Interviewer: The target is a Myb-like DNA-binding domain protein from Strongyloidea, possibly just one domain of it. Its site is mostly helical, with a short loop, and the binder is an antibody Fv.

The target sequence is: MARVLNRTAQDVTTMAGKLKHMKQTFVEWTQTEQKQLEAALQQFPKGCEERWDKIAAAVPTKTKEQCQQRLKELVELVRRKKAGKT

The starting design is: VH: QVQLVQSGGEVKKPGASVKVSCKASGYNFTDNPISWVRQAPGQGLEWMGWINPLFRTTKYAQKVQGRVSMTIDTHTSTANMELRSLRSDDTAVYYCAKGTITIEDETLSYPIDVWGQGTTVTVSS VL: DVVMTQSPLSLPVTLGQPASISCRSSQSFVYGNGNRYFSWFQQRPGQSPRRLIYKVSNRASGVPDRFSGSGSGTDFTLKISRVEAEDVGVYYCMQNFQSTSTFGGGTKVEIK

Folding the sequences together gives this model.
Amino acid sequence: MARVLNRTAQDVTTMAGKLKHMKQTFVEWTQTEQKQLEAALQQFPKGCEERWDKIAAAVPTKTKEQCQQRLKELVELVRRKKAGKT
Amino acid sequence: QVQLVQSGGEVKKPGASVKVSCKASGYNFTDNPISWVRQAPGQGLEWMGWINPLFRTTKYAQKVQGRVSMTIDTHTSTANMELRSLRSDDTAVYYCAKGTITIEDETLSYPIDVWGQGTTVTVSS
Amino acid sequence: DVVMTQSPLSLPVTLGQPASISCRSSQSFVYGNGNRYFSWFQQRPGQSPRRLIYKVSNRASGVPDRFSGSGSGTDFTLKISRVEAEDVGVYYCMQNFQSTSTFGGGTKVEIK
Repeated sequence: MARVLNRTAQDVTTMAGKLKHMKQTFVEWTQTEQKQLEAALQQFPKGCEERWDKIAAAVPTKTKEQCQQRLKELVELVRRKKAGKT
Repeated sequence: QVQLVQSGGEVKKPGASVKVSCKASGYNFTDNPISWVRQAPGQGLEWMGWINPLFRTTKYAQKVQGRVSMTIDTHTSTANMELRSLRSDDTAVYYCAKGTITIEDETLSYPIDVWGQGTTVTVSS
Repeated sequence: DVVMTQSPLSLPVTLGQPASISCRSSQSFVYGNGNRYFSWFQQRPGQSPRRLIYKVSNRASGVPDRFSGSGSGTDFTLKISRVEAEDVGVYYCMQNFQSTSTFGGGTKVEIK
């Protein structure tokens, strides 16, 4: 699990601990669930009536609130990656 | 400076498989999706799918679903597209293209910005 | 799925004159940010495509200011204010709404 970024051996060990915690947060979202969320966001765009209820129905292992929170996490992840370019 | 360099052209028989490689440089490979697009002779562009290493997801166009696999190798910064059970109408130039991840108004998209040079795959008996 | 219809299919132009290419989508992007997922690509003879316009009207880096994009909803336009010989090629619109991509059929620009 100690991958990504150019790090020393000690930094890799410390980063592995942080990645394990982040993966425990993201492990609540399997690849199958992530694909379901991505497809549901396609099928039910912003402005769709009862959008989040329909999205949650398409990700049956998650609640509406968990789906909304996941989107916020993805937005933040992408924002952090883009901030490195400014 | 972003560059996508693809493997050389291939000639295949119907029923075979082909694997097209795409080596990336000049950007953070694991933070950005790679799309695959093909172009049959004299025809337009046809999207085949993408792979997103950041979210660890893929999506394939319906027309190739079940026959295509898109993978990455982070050690070599290489994306691969394998197309199985080739038919004569799979004859095309195959492009890889770098995308970006955009989430605006709660809508996810992977727009394409930089293209590889293309790989000609010819399927003939 | 979204269908992108380009017109004209072939566009013979005179050097120095304006050119206009239309792209119409089968679905309105009125809901959400659909116009943010609309792009134009140029494919010169024998070359791979290159991006000209993204988010409807933004020129990509290195694209001359004679290229401009506009539109909303279902109707989008690429304009070349003064066609030059290097502008010969096929132009494709693309949408990637909802993380999928659909290309228009292409418009071949040639000098008459």

Designer: Numbering is sequential along each chain. Every structure and binding change here is computed, not measured. Each variant is compared with the parent, the best design so far.

Interviewer: Heavy-chain Phe55 rests against target Gln34 and Leu74. Does changing phenylalanine 55 to methionine give the target a stronger partner?

Designer: No, a weaker one is predicted, so Phe55 stays. Methionine keeps both contacts and adds target Glu38, so the ring's shape or rigidity may be what matters.

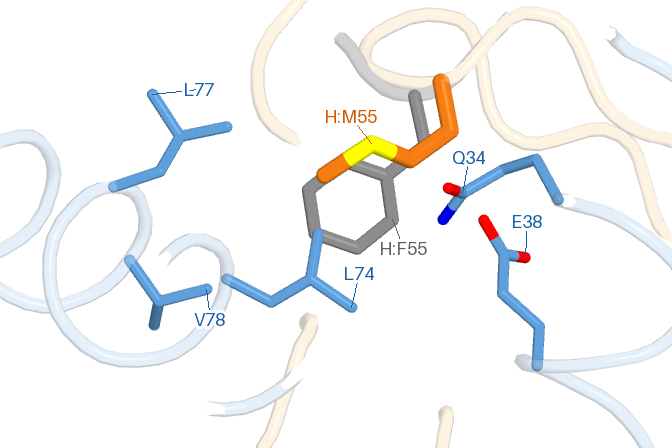
Heavy-chain phenylalanine 55 (gray) to methionine (orange), with target Gln34, Glu38 and Leu74 among the residues in blue. These views use one predicted model apiece and draw its polar contacts as dashes; a bond that most other predictions lack is treated as absent in the text.

Interviewer: Heavy-chain Ile103 touches target Leu74 and Val75, while light-chain Ser101 has no lasting contact. What is your verdict on isoleucine 103 to valine together with serine 101 to tyrosine?

Designer: A help, by prediction, and both enter the parent. Valine keeps the same contacts, tyrosine hydrogen-bonds to target Gln42, and heavy-chain Leu108 gains target Leu74. Tyrosine's longer reach may contribute, but neither replacement can be credited alone.

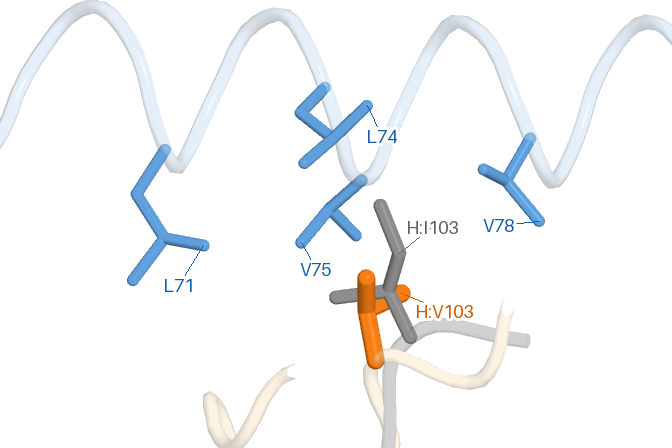
Heavy-chain isoleucine 103 to valine, with target Leu71, Leu74, Val75 and Val78.

Interviewer: Light-chain Ser99 lies against target Gln42 and Gln43. Does serine 99 to threonine reduce affinity?

Designer: Yes, modelled affinity decreases, so serine stays. Threonine adds target Ala39, but heavy-chain Val103 loses target Leu74. The extra methyl may disturb the fit elsewhere.

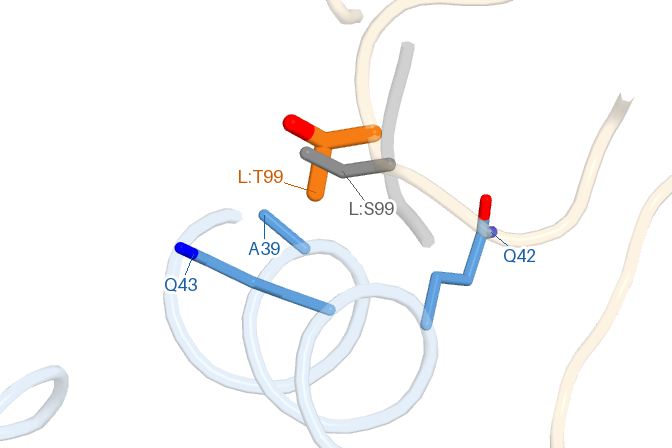
Light-chain serine 99 to threonine, with target Ala39, Gln42 and Gln43.

Interviewer: In the heavy chain, Asp105 forms a salt bridge with target Lys46, and Ser109 grazes target Gln42. Is aspartate 105 to asparagine, with serine 109 to arginine, likely to gain or lose affinity?

Designer: It is expected to lose affinity, and the parent stands. Asparagine touches Lys46 without the salt bridge, and arginine only brushes Gln42. Among other shifts, heavy-chain Asn52 loses its hydrogen bond to target Glu38. The missing charge pair is a plausible cause, though arginine could share the blame.

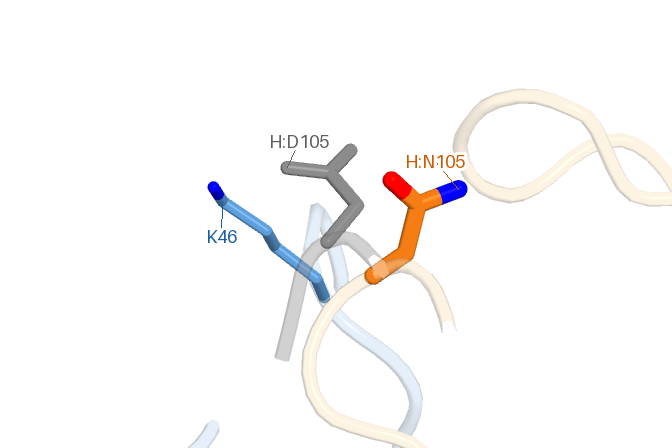
Heavy-chain aspartate 105 to asparagine, with target Lys46.

Interviewer: Heavy-chain Arg56 hydrogen-bonds through its backbone to target Gln31. Where does arginine 56 to glycine land relative to the parent?

Designer: Above it in the predictions, so glycine is carried forward. The backbone bond survives, and light-chain Gln98 and Ser99 gain hydrogen bonds to target Gln43. In the starting design, Arg56 sits near target Arg3, so removing it may ease repulsion. Glycine may also let the loop turn more easily.

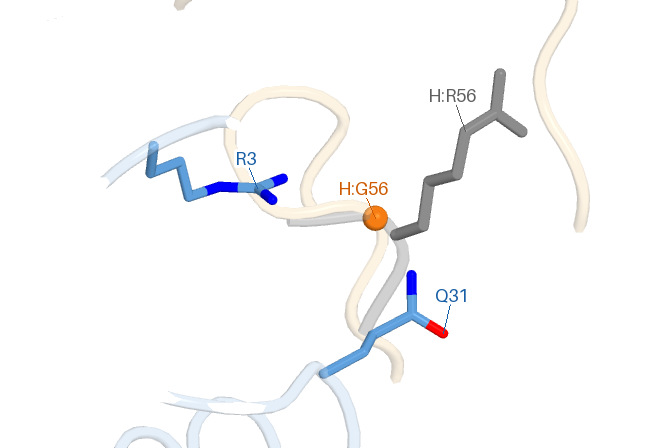
Heavy-chain arginine 56 to glycine, with target Arg3 and Gln31.

Interviewer: Heavy-chain Thr58 just reaches target Lys35. Is threonine 58 to glutamate better, worse or the same?

Designer: About the same in predicted binding, so threonine stays. Glutamate forms a salt bridge with Lys35, but the cost of drawing both charges away from water may cancel the benefit.

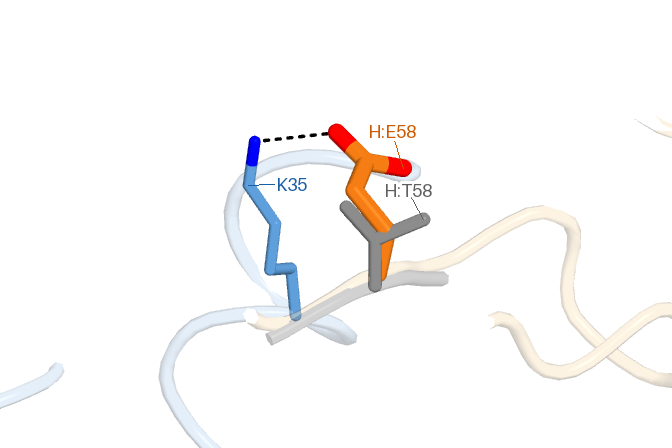
Heavy-chain threonine 58 to glutamate, with target Lys35.

Interviewer: Light-chain Phe97 sits on Pro45 in the target's loop. Does phenylalanine 97 to proline make a stronger partner?

Designer: No, a weaker one as modelled, and it is dropped. Proline only skims target Gln42 and Gln43. Heavy-chain Tyr110 gains contact with Gln42, but the light-chain hydrogen bonds to Gln43 disappear. Aromatic rings stack well on proline, so leaving target Pro45 probably costs something, as may constraining the backbone here.

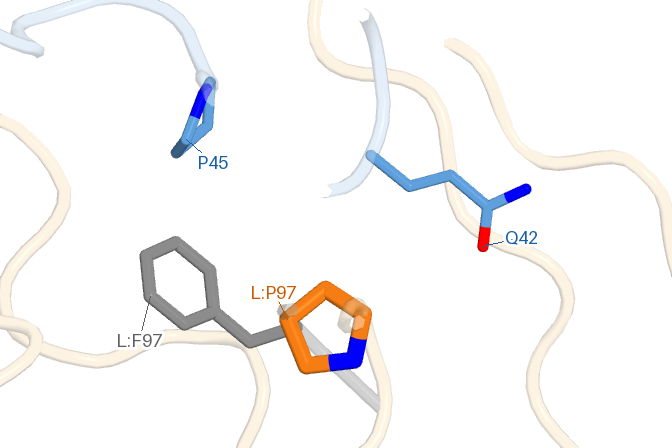
Light-chain phenylalanine 97 to proline, with target Gln42 and Pro45.

Interviewer: Light-chain Gly32 has only glancing contact with target Lys46. Is glycine 32 to serine a help, a hindrance or neither?

Designer: Neither, really, by prediction, so glycine remains. Serine finds no stable contact, which suggests its hydroxyl has little to do at this edge.

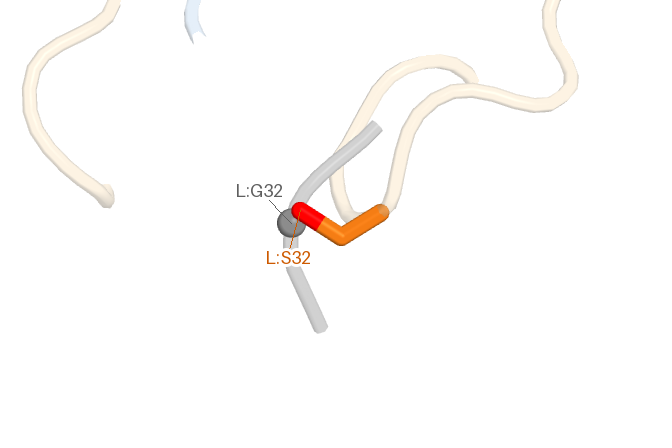
Light-chain glycine 32 to serine, with no target residue close enough to show.

Interviewer: Light-chain Ser99 now touches and hydrogen-bonds to target Gln43. Does serine 99 to asparagine reduce affinity?

Designer: Yes, predicted affinity falls sharply, and serine stays. Asparagine hydrogen-bonds to target Glu38 and Gln42, and the antibody shifts position. Some new contacts form, but heavy-chain Trp50 loses its packing against Glu38, and heavy-chain Asn52 and Thr57 lose their hydrogen bonds to it. The longer amide seems to disrupt a valuable network.

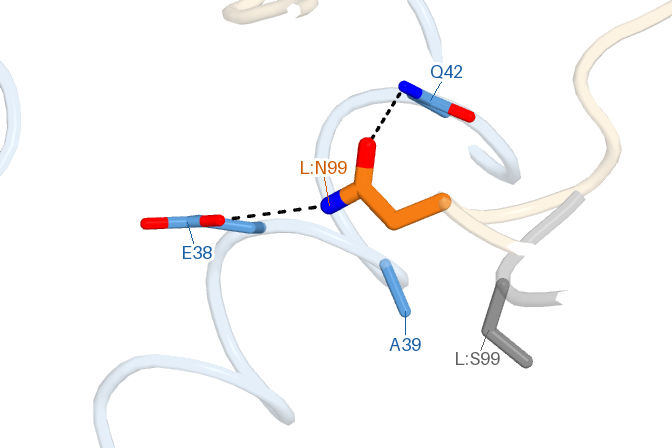
Light-chain serine 99 to asparagine, with the old binder overlaid on the new pose beside target Glu38, Ala39 and Gln42.

Interviewer: Heavy-chain Gly56 has a backbone hydrogen bond to target Gln31. Is glycine 56 to lysine likely to gain or lose affinity?

Designer: A loss is predicted, so glycine is kept. The backbone bond persists, but light-chain Gln98 loses its hydrogen bond to target Gln43. Lysine and arginine both trail glycine, consistent with either unwelcome positive charge or a need for flexibility.

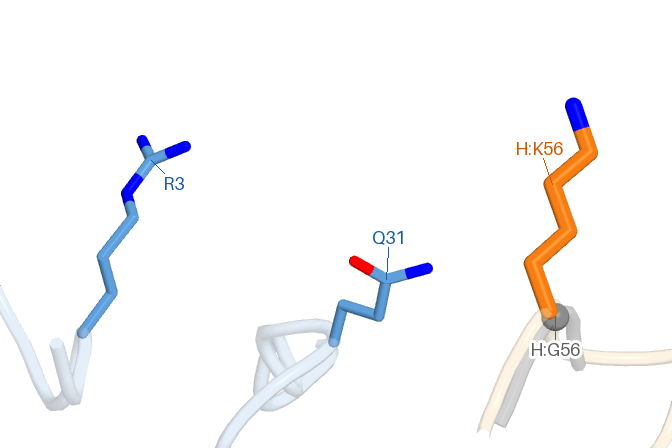
Heavy-chain glycine 56 to lysine, with target Arg3 and Gln31.

Interviewer: Light-chain Thr100 makes no consistent contact with the target. Where does threonine 100 to proline land?

Designer: Above the parent in computed binding, and it becomes the new parent. Proline has no consistent contact either, but heavy-chain Trp50 and Tyr110 settle against target Gln42, with Trp50 also hydrogen-bonding to it. Light-chain Tyr31 leaves target Pro45, and light-chain Gln98 and Ser99 lose hydrogen bonds to target Gln43. Proline may act indirectly, holding its loop in a useful shape.

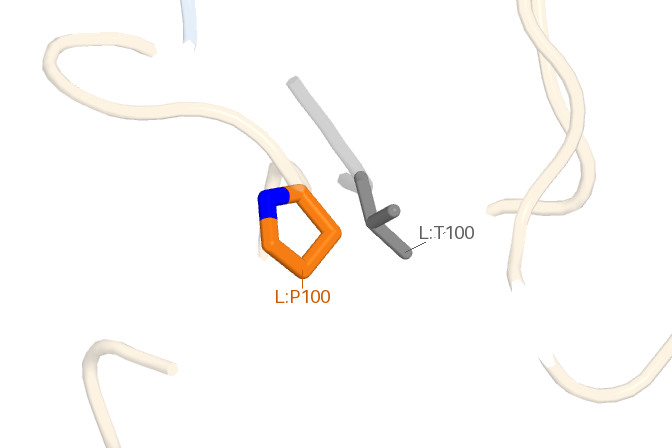
Light-chain threonine 100 to proline, with no target residue close enough to show.

Interviewer: Heavy-chain Asp31 forms a salt bridge with target Lys81, and light-chain Gly32 now lacks a stable contact. Is aspartate 31 to asparagine, with glycine 32 to serine, better, worse or the same?

Designer: About the same as modelled, so neither is adopted. Asparagine touches Lys81 without the salt bridge, and serine finds no partner. That charge pair appears dispensable, although the replacements could offset each other.

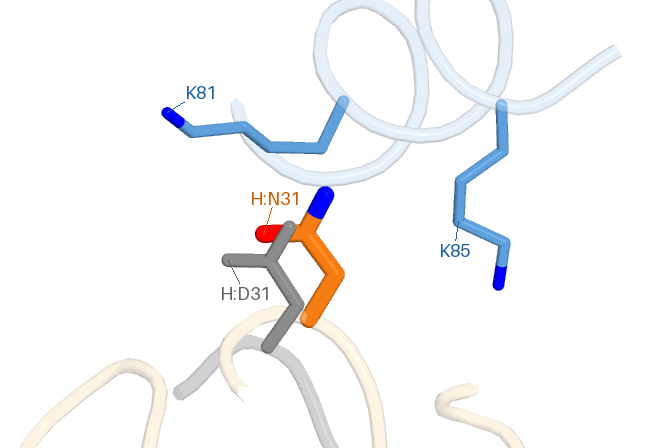
Heavy-chain aspartate 31 to asparagine, with target Lys81 and Lys85.

Interviewer: Heavy-chain Ile101 rests on target Val78. Does isoleucine 101 to tryptophan give the target a stronger partner?

Designer: No, the prediction is a weaker one, so isoleucine stays. Tryptophan spreads across target Leu74, Leu77, Val78 and Lys81, while heavy-chain Phe55 loses Leu77. The large ring may crowd a neighbour that already fits well.

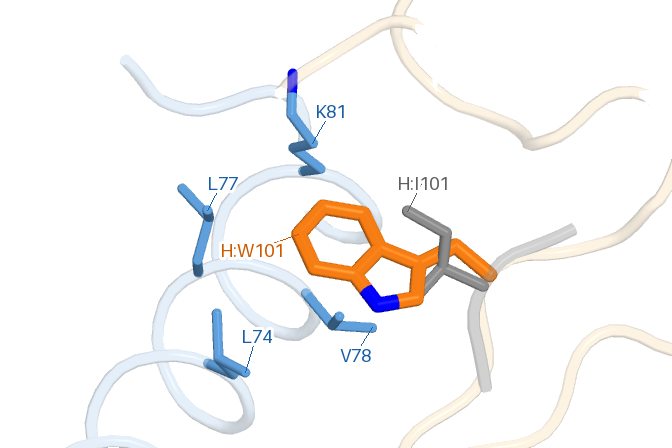
Heavy-chain isoleucine 101 to tryptophan, with target Leu74, Leu77, Val78 and Lys81.

Interviewer: Heavy-chain Thr58 still only grazes target Lys35. What is your verdict on threonine 58 to glutamate in this parent?

Designer: Neither help nor hindrance is predicted, and the parent stands. Glutamate lies against Lys35 and forms the salt bridge, while heavy-chain Phe55 loses a backbone hydrogen bond to target Gln31. Again, the charge pair seems to bring no net benefit.

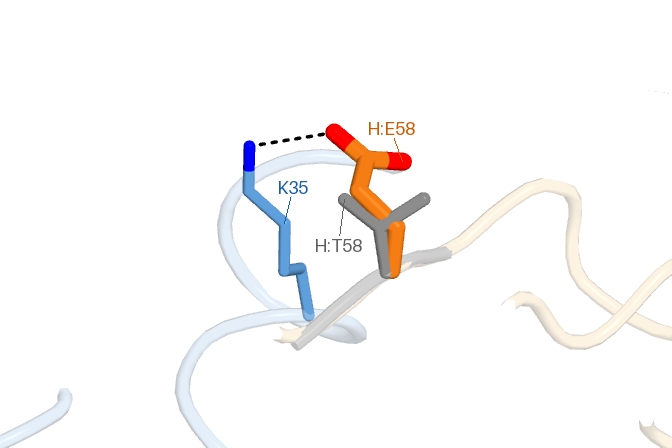
Heavy-chain threonine 58 to glutamate, with target Lys35.

Interviewer: In the light chain, Asn33 has no lasting contact, while Ser99 touches target Gln42 and shares a backbone-to-backbone hydrogen bond with it. Does asparagine 33 to glycine, with serine 99 to threonine, reduce affinity?

Designer: No, computed affinity seems steady, and the parent is retained. Glycine stays clear of the target, threonine preserves serine's contacts, and light-chain Gln98 gains contact with target Gln43. Threonine's earlier penalty may be softened by the changed parent or offset by the glycine. The contacts do not settle which.

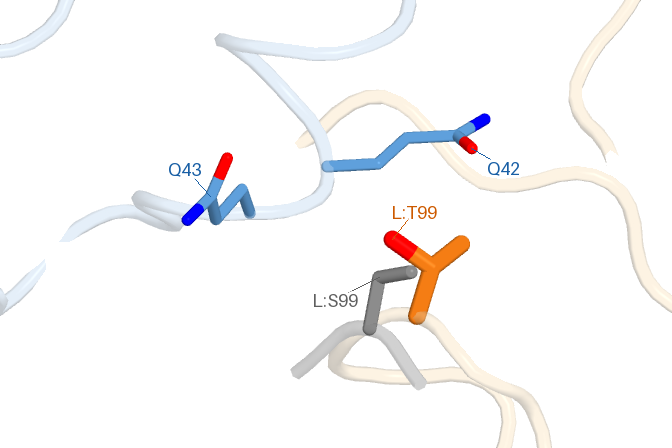
Light-chain serine 99 to threonine, with target Gln42 and Gln43.

Interviewer: Which design is best overall?

Designer: The one carrying heavy-chain Gly56 and Val103 with light-chain Pro100 and Tyr101. It is predicted to bind far better than the start, with a confidently modelled interface.

Its sequence is: VH: QVQLVQSGGEVKKPGASVKVSCKASGYNFTDNPISWVRQAPGQGLEWMGWINPLFGTTKYAQKVQGRVSMTIDTHTSTANMELRSLRSDDTAVYYCAKGTITVEDETLSYPIDVWGQGTTVTVSS VL: DVVMTQSPLSLPVTLGQPASISCRSSQSFVYGNGNRYFSWFQQRPGQSPRRLIYKVSNRASGVPDRFSGSGSGTDFTLKISRVEAEDVGVYYCMQNFQSPYTFGGGTKVEIK

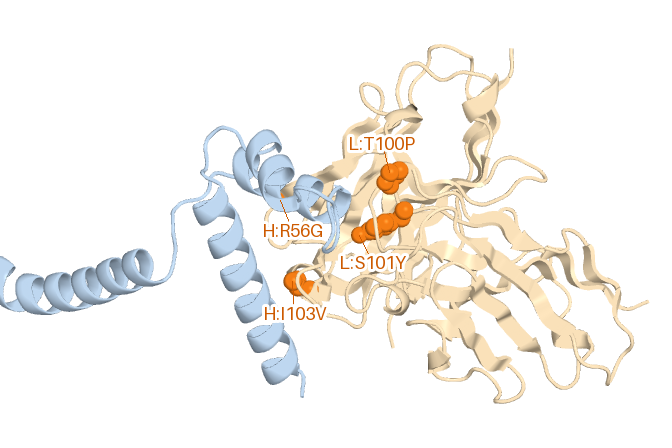
The whole final complex, with the target pale blue, the binder pale orange and side chains that differ from the start as orange spheres.

Interviewer: What does this target want from a binder?

Designer: The predictions favor a polar network around target Glu38 and Gln42, supplied by heavy-chain Trp50, Asn52, Thr57 and Tyr110 and light-chain Tyr101. Beside it, they favor a small serine at light-chain 99 and proline at 100.

For the target's hydrophobic patch at Leu74, Val75, Leu77 and Val78, they favor an aromatic ring at heavy-chain 55 and modest branched side chains at 101 and 103. The target's loop is well served by light-chain Phe97 on Pro45 and probably by heavy-chain Asp105 opposite Lys46. Glycine is preferred at heavy-chain 56.

They argue against long positive side chains at heavy-chain 56, tryptophan at heavy-chain 101, giving up either phenylalanine and especially asparagine at light-chain 99. Extra contacts do not reliably improve predicted binding, particularly when they displace existing ones.